User: The target is a TonB C-terminal domain-containing protein from Alphaproteobacteria.

Target sequence: MLHLIAMAAAAVSSASTIQAAPAPALTRVEWVATPTGQDIANVYPPTAVAAGKSGAVLLDCKVATEGSLEACQVEIEDPVGLEFGLAALELAPLFKMAAKAPDGSDVAGRTIRIPIMFQIVTTGD

Starting minibinder: SKKDYSLPKGIAGFDEGEMEIAQEIYDVLYGNEDLEPEEKLRRLEEIYERTPEDSEALREFLEVQMKKLEAIIAAQ

The two are predicted to dock like this:
Amino acid sequence: MLHLIAMAAAAVSSASTIQAAPAPALTRVEWVATPTGQDIANVYPPTAVAAGKSGAVLLDCKVATEGSLEACQVEIEDPVGLEFGLAALELAPLFKMAAKAPDGSDVAGRTIRIPIMFQIVTTGD
Amino acid sequence: SKKDYSLPKGIAGFDEGEMEIAQEIYDVLYGNEDLEPEEKLRRLEEIYERTPEDSEALREFLEVQMKKLEAIIAAQ
Repeated sequence: MLHLIAMAAAAVSSASTIQAAPAPALTRVEWVATPTGQDIANVYPPTAVAAGKSGAVLLDCKVATEGSLEACQVEIEDPVGLEFGLAALELAPLFKMAAKAPDGSDVAGRTIRIPIMFQIVTTGD
Repeated sequence: SKKDYSLPKGIAGFDEGEMEIAQEIYDVLYGNEDLEPEEKLRRLEEIYERTPEDSEALREFLEVQMKKLEAIIAAQ
């Protein structure tokens, strides 16, 4: 009967689907937290490590009211096929920005494009 | 050169300056402009000159990308 369960599912869907914010994307923010080198090492794709490959990802994320990221999408993944995009999505929860941008405007509900670079250095060219 | 990296590194700090530099690098590499490889290289070299020396991850990423472009140019 009753079941409150359906309501919870609907709410989640509504919150996560807003992709086109009316405000312009953020280009400057004040970070409260970002991934550490160890966090990146923990998510680095094992197949990319075995291949000795570095990677570049661009995430496009919405900013929640508390300054965290949500609804992140992988806009660029280079190279493809080594799971760098999935690895970058695992880092997304570790980002948090101040509720106001340096210009004093609110960050919540806006979008941000975040470059994430995976670097592995090997001997030689 | 000494290559004793403990495994993968991230962009340290992602401060406002480093974020803007990283976005500029990505605009050169992945933007919608049809830049010739030589122009991409020139722009990355300018970014490299402006990138602080203590932003090691950004500088290393730029060096990798510039070497790839140099190889493309040499192969023409």

All structures and binding outcomes here come from computation, not measurement.

What happens in the first trial, with the binder swaps p.Glu20Arg and p.Lys67Glu?

Advisor: The pair is a predicted loss, so the starting design remains the reference. Binder Glu20 grazes target Arg28, while Arg20 keeps no stable contact, perhaps because like charges repel. Binder position 67 has no lasting partner either way.

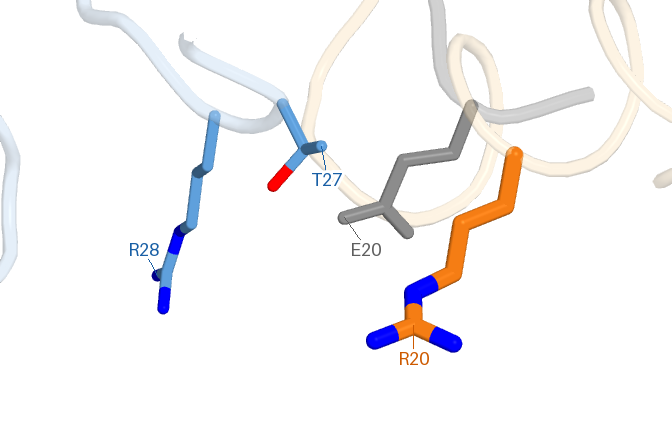
Binder swap p.Glu20Arg near target Thr27 and Arg28, with the old side chain gray, the new one orange and target residues blue. Here and below, any dashes link polar atoms that lie close in one sampled model; only those that persist from model to model count as bonds in the text.

User: What about p.Pro8Glu with p.Tyr30His?

Advisor: This design is predicted to bind far more weakly. Binder Pro8 rests against target Ala41 and Tyr44, while binder Tyr30 meets target Ala56 and Ile76 and hydrogen-bonds to Asp78. The variant cannot be placed reliably, so either swap could be responsible.

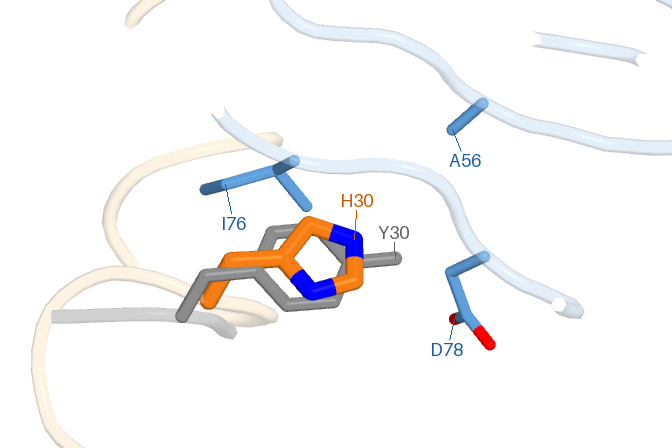
Binder swap p.Tyr30His beside target Ala56, Ile76 and Asp78.

User: And p.Lys9Arg with p.Met19Gln?

Advisor: Together they are predicted to be harmful. Binder Lys9 bonds to target Gln119 through its backbone, which arginine could also do, whereas binder Met19 lies against target Trp31 and Pro115. Polar glutamine may suit that nonpolar patch poorly, though the new pose is uncertain.

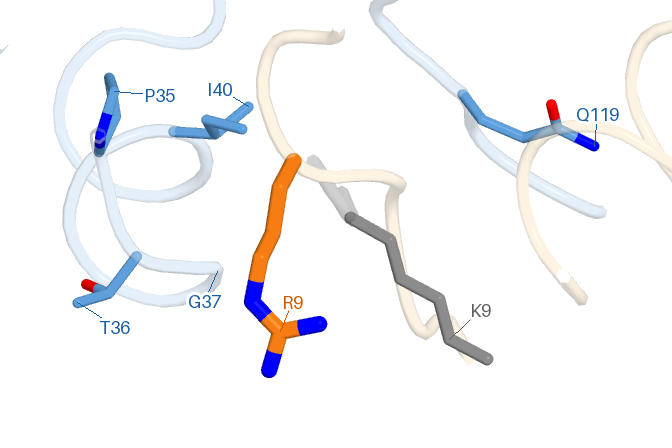
Binder swap p.Lys9Arg, overlaid on the earlier pose, near target Ile40 and Gln119.

User: How do p.Lys9Ala and p.Tyr26Asn fare?

Advisor: They bring a large predicted loss. Binder Tyr26 covers target Ala56, Val57, Leu58, Pro115 and Met117. No dependable pose emerges for the variant, but asparagine is probably too small and polar to replace that ring.

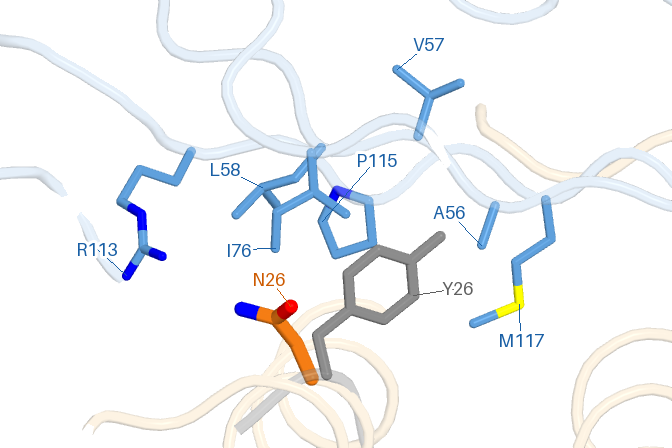
Binder swap p.Tyr26Asn, overlaid on the earlier pose, among target Ala56, Leu58, Pro115 and Met117.

User: What do p.Lys3Val and p.Glu20Asp do?

Advisor: They are predicted to be very harmful. Binder Lys3 touches target Thr123, and binder Glu20 only brushes target Arg28. The variant's placement is uncertain, and these modest contacts don't explain so large an effect.

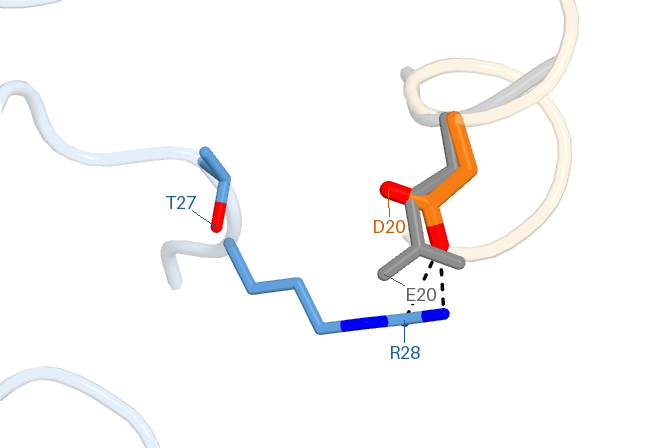
Binder swap p.Glu20Asp near target Thr27 and Arg28.

User: What about p.Met19Val with p.Glu60Leu?

Advisor: The variant is predicted to bind more weakly. Binder Val19 keeps target Pro115 but no longer reaches Trp31, and binder Leu60 lacks glutamate's hydrogen bond to target Gln119. The pose also shifts, rearranging other contacts, so the cause is hard to assign.

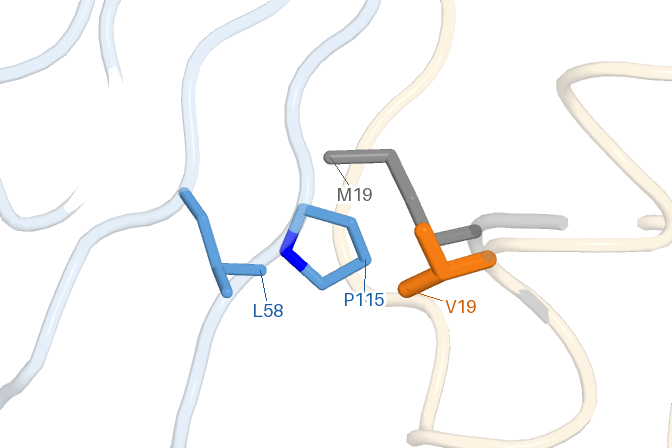
Binder swap p.Met19Val near target Leu58 and Pro115, with the old binder overlaid on the new pose.

User: And p.Tyr5Val with p.Phe61Arg?

Advisor: A large predicted loss follows. Binder Tyr5 only skims target Val121, but binder Phe61 presses against target Ala56 and Met117. A charge may be unwelcome on that nonpolar surface, although there is no reliable pose to check.

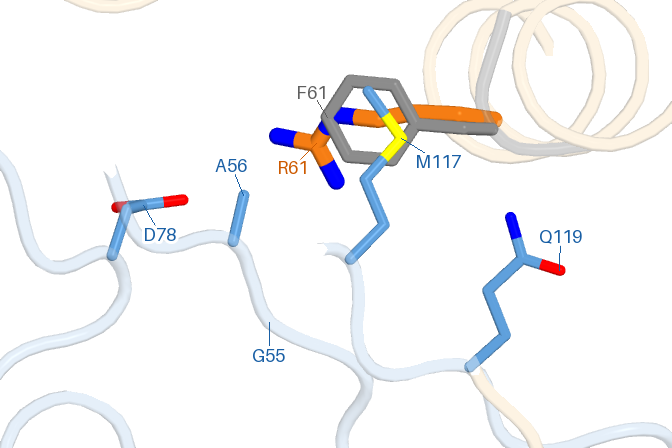
Binder swap p.Phe61Arg beside target Ala56, Met117 and Gln119.

User: How do p.Phe14Tyr and p.Met19Phe fare?

Advisor: They give a predicted gain, and this design becomes the reference. Binder Phe14 has a backbone hydrogen bond to target Trp31; Tyr14 instead lies against target Trp31 and Phe95 and bonds to the Pro115 backbone. Binder Phe19 keeps methionine's partners and adds target Ile112. The binder's N-terminal loop also gains hydrogen bonds to the target's tail. The hydroxyl, the broader ring or both may contribute.

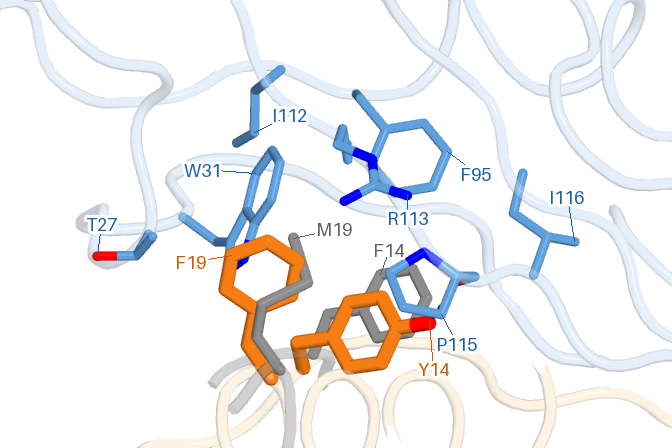
Binder swaps p.Phe14Tyr and p.Met19Phe among target Trp31, Phe95, Ile112 and Pro115.

User: What about p.Tyr26Ile with p.Leu58Tyr?

Advisor: These are predicted to be very harmful. Binder Ile26 retains target Leu58, Pro115 and Met117 but loses Ala56, Val57 and tyrosine's hydrogen bonds. Binder position 58 touches target Met117 either way. A short, branched side chain may not span this patch as a ring does.

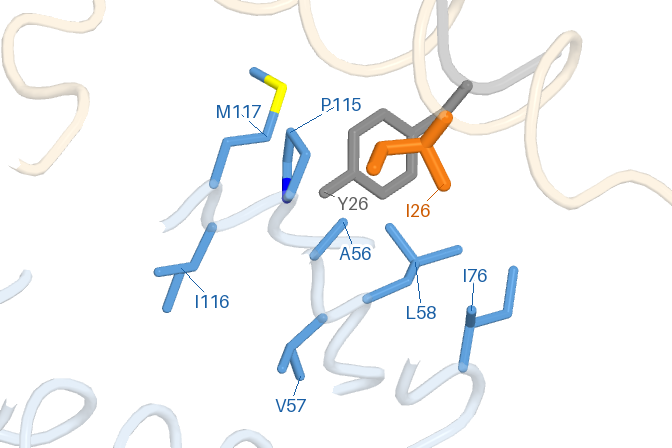
Binder swap p.Tyr26Ile among target Ala56, Val57, Leu58 and Pro115.

User: And p.Tyr5Asn with p.Tyr30Leu?

Advisor: The predicted loss is large. Binder Asn5 gives up tyrosine's backbone pairing with target Thr123. Binder Leu30 keeps only target Ile76, losing Ala56 and Asp78, plausibly because it lacks tyrosine's reach and hydroxyl.

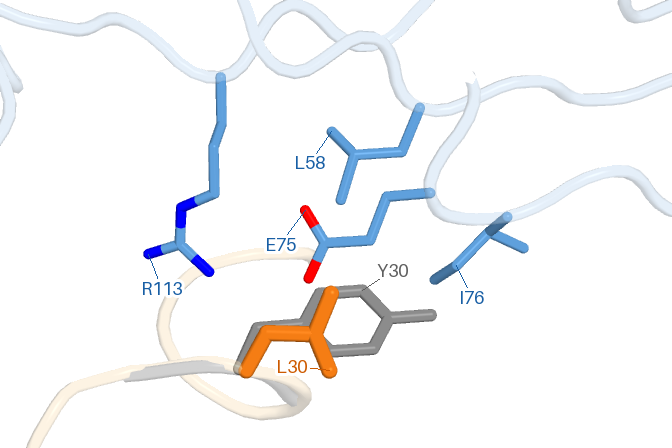
Binder swap p.Tyr30Leu near target Leu58 and Ile76, with the old binder overlaid on the new pose.

User: What do p.Phe19Lys and p.Glu60Ile do?

Advisor: This variant is predicted to bind much more weakly. Binder Lys19 abandons the ring's contacts with target Trp31, Ile112 and Pro115, binder Ile60 loses faint contacts with target Gln119 and Val121, and the pose moves. Charged lysine likely suits the hydrophobic patch poorly.

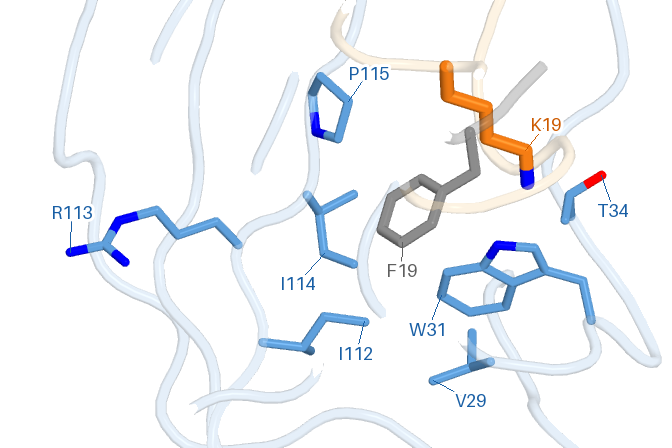
Binder swap p.Phe19Lys near target Trp31, Ile112 and Pro115.

User: How about p.Lys9Arg with p.Ile11Lys?

Advisor: The pair is predicted to be helpful, and both swaps join the reference. Before and after, binder positions 9 and 11 pair backbone to backbone with target Gln119 and Met117, and lean on target Val121 and Met117. Elsewhere, binder Glu16 gains a salt bridge to target Arg28, but the unchanged local contacts don't explain the result.

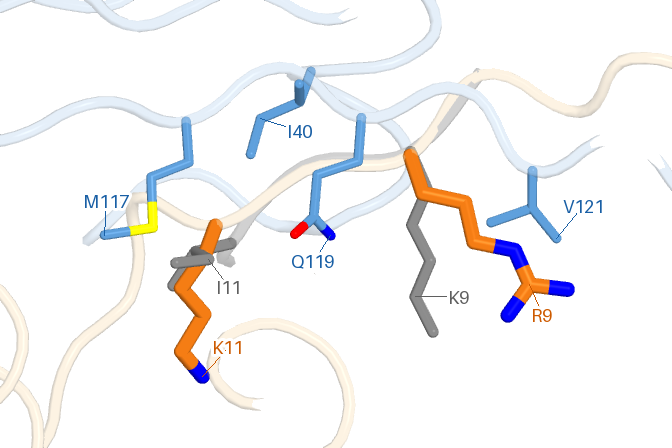
Binder swaps p.Lys9Arg and p.Ile11Lys beside target Met117, Gln119 and Val121.

User: And p.Phe19Trp with p.Tyr26Gln?

Advisor: That trial gives a large predicted loss. Binder Phe19 and Tyr26 both contact target Pro115 and its hydrophobic surroundings, whereas the variant has no trustworthy pose. Tryptophan may be too bulky, or glutamine a poor substitute for a ring.

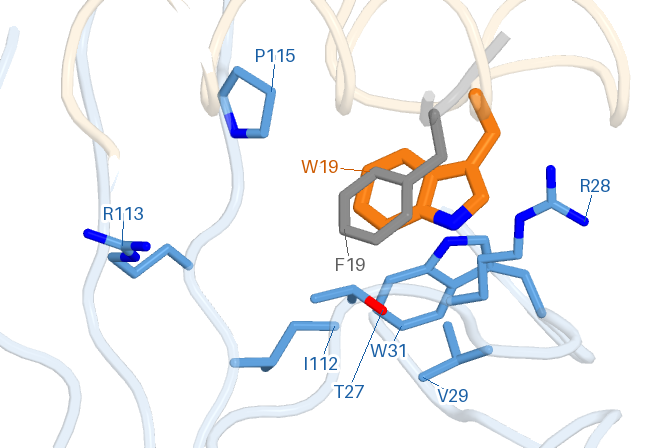
Binder swap p.Phe19Trp near target Trp31, Ile112 and Pro115.

User: What about p.Lys3Leu with p.Arg9Lys?

Advisor: They are predicted to be harmless, with about the same outcome as the reference, which stays. Binder Leu3 drops glancing contacts with target Thr123 and Asp125, while binder Lys9 keeps arginine's contacts. This hints that Lys11 matters more in the earlier predicted gain, though no trial isolates it.

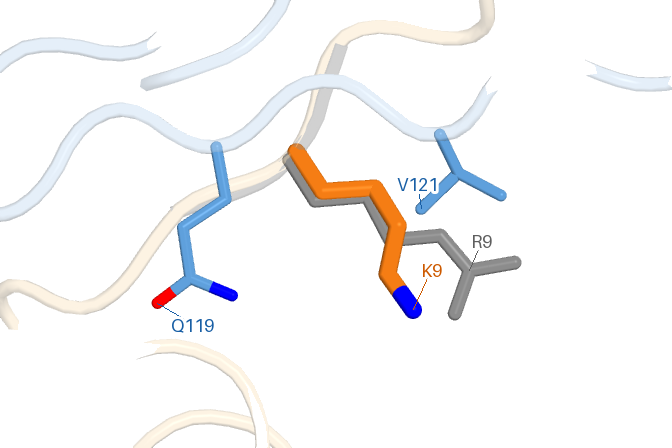
Binder swap p.Arg9Lys beside target Gln119 and Val121.

User: How do p.Tyr5Lys and p.Tyr30Arg fare?

Advisor: The design is predicted to bind far more weakly. Binder Lys5 loses the backbone bonds to target Thr123. Binder Arg30 trades the hydrogen bond to target Asp78 for a salt bridge with Glu75, but sits near target Arg113, whose positive charge may offset that attraction.

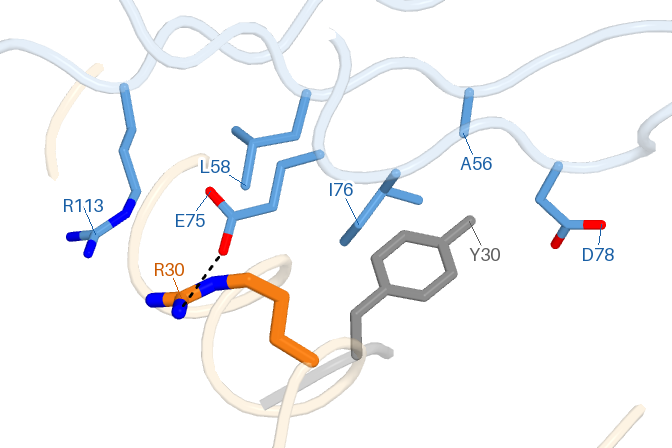
Binder swap p.Tyr30Arg among target Glu75, Ile76, Asp78 and Arg113.

User: And p.Pro8Leu with p.Tyr26Phe?

Advisor: This one is predicted to bind more tightly and becomes the reference. Binder Leu8 keeps target Ala41 and Tyr44 and also reaches Val49 and Ile120. Binder Phe26 loses the hydrogen bonds to the target's Val57 and Ile116 backbone yet preserves all the ring's packing. The ring seems to matter more than the hydroxyl, and leucine's added reach may help.

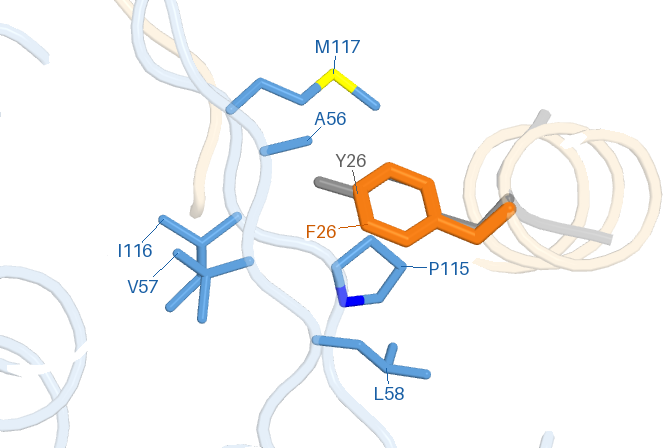
Binder swap p.Tyr26Phe among target Ala56, Val57, Leu58, Pro115 and Met117.

User: What about p.Lys11Arg with p.Tyr14Met?

Advisor: They are predicted to be very harmful, leaving the reference unchanged. Binder Arg11 still touches target Met117 but loses their backbone bond. Binder Met14 merely grazes target Trp31 and Thr34, without tyrosine's packing and hydrogen bond at Pro115. Both changes may loosen the hold on that target strand.

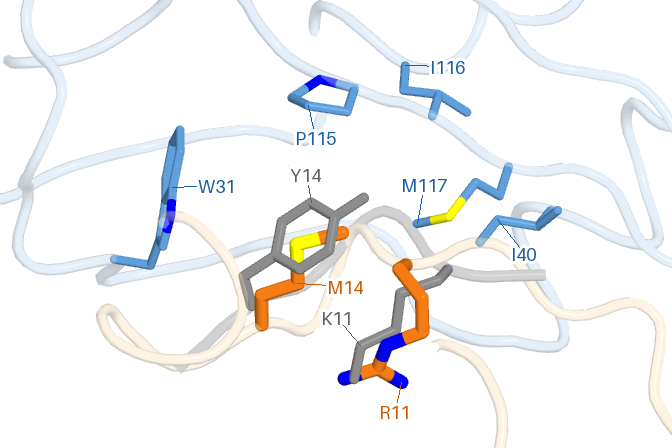
Binder swaps p.Lys11Arg and p.Tyr14Met near target Trp31, Pro115 and Met117.

User: Which design is best overall?

Advisor: The one carrying p.Pro8Leu, p.Lys9Arg, p.Ile11Lys, p.Phe14Tyr, p.Met19Phe and p.Tyr26Phe. It shows a large predicted gain over the start, with a confidently modelled interface.

Final sequence: SKKDYSLLRGKAGYDEGEFEIAQEIFDVLYGNEDLEPEEKLRRLEEIYERTPEDSEALREFLEVQMKKLEAIIAAQ

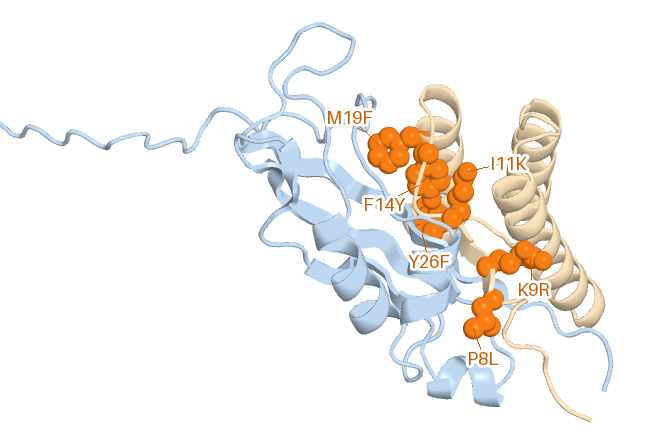
The final complex, with the target pale blue, the binder pale orange and side chains that differ from the start as orange spheres.

User: What does this target want from a binder?

Advisor: The predictions favor backbone pairing from binder positions 7, 9 and 11 to target Val121, Gln119 and Met117, with lysine or arginine at 9, lysine at 11, and leucine at 8 reaching toward target Tyr44 and Val49.

They also favor aromatic binder side chains: Tyr14 bonding to target Pro115, Phe19 against target Trp31 and Ile112, Phe26 across target Ala56 to Leu58, Tyr30 bonding to target Asp78, and Phe61 on target Met117. Binder Glu16 and Glu20 complement target Arg28.

Because the swaps come in pairs, individual roles remain inferences. Still, the predictions argue against small or polar residues at binder positions 19 and 26, positive charge at 19, 20, 30 or 61, and giving up the tyrosines at 5, 14 and 30.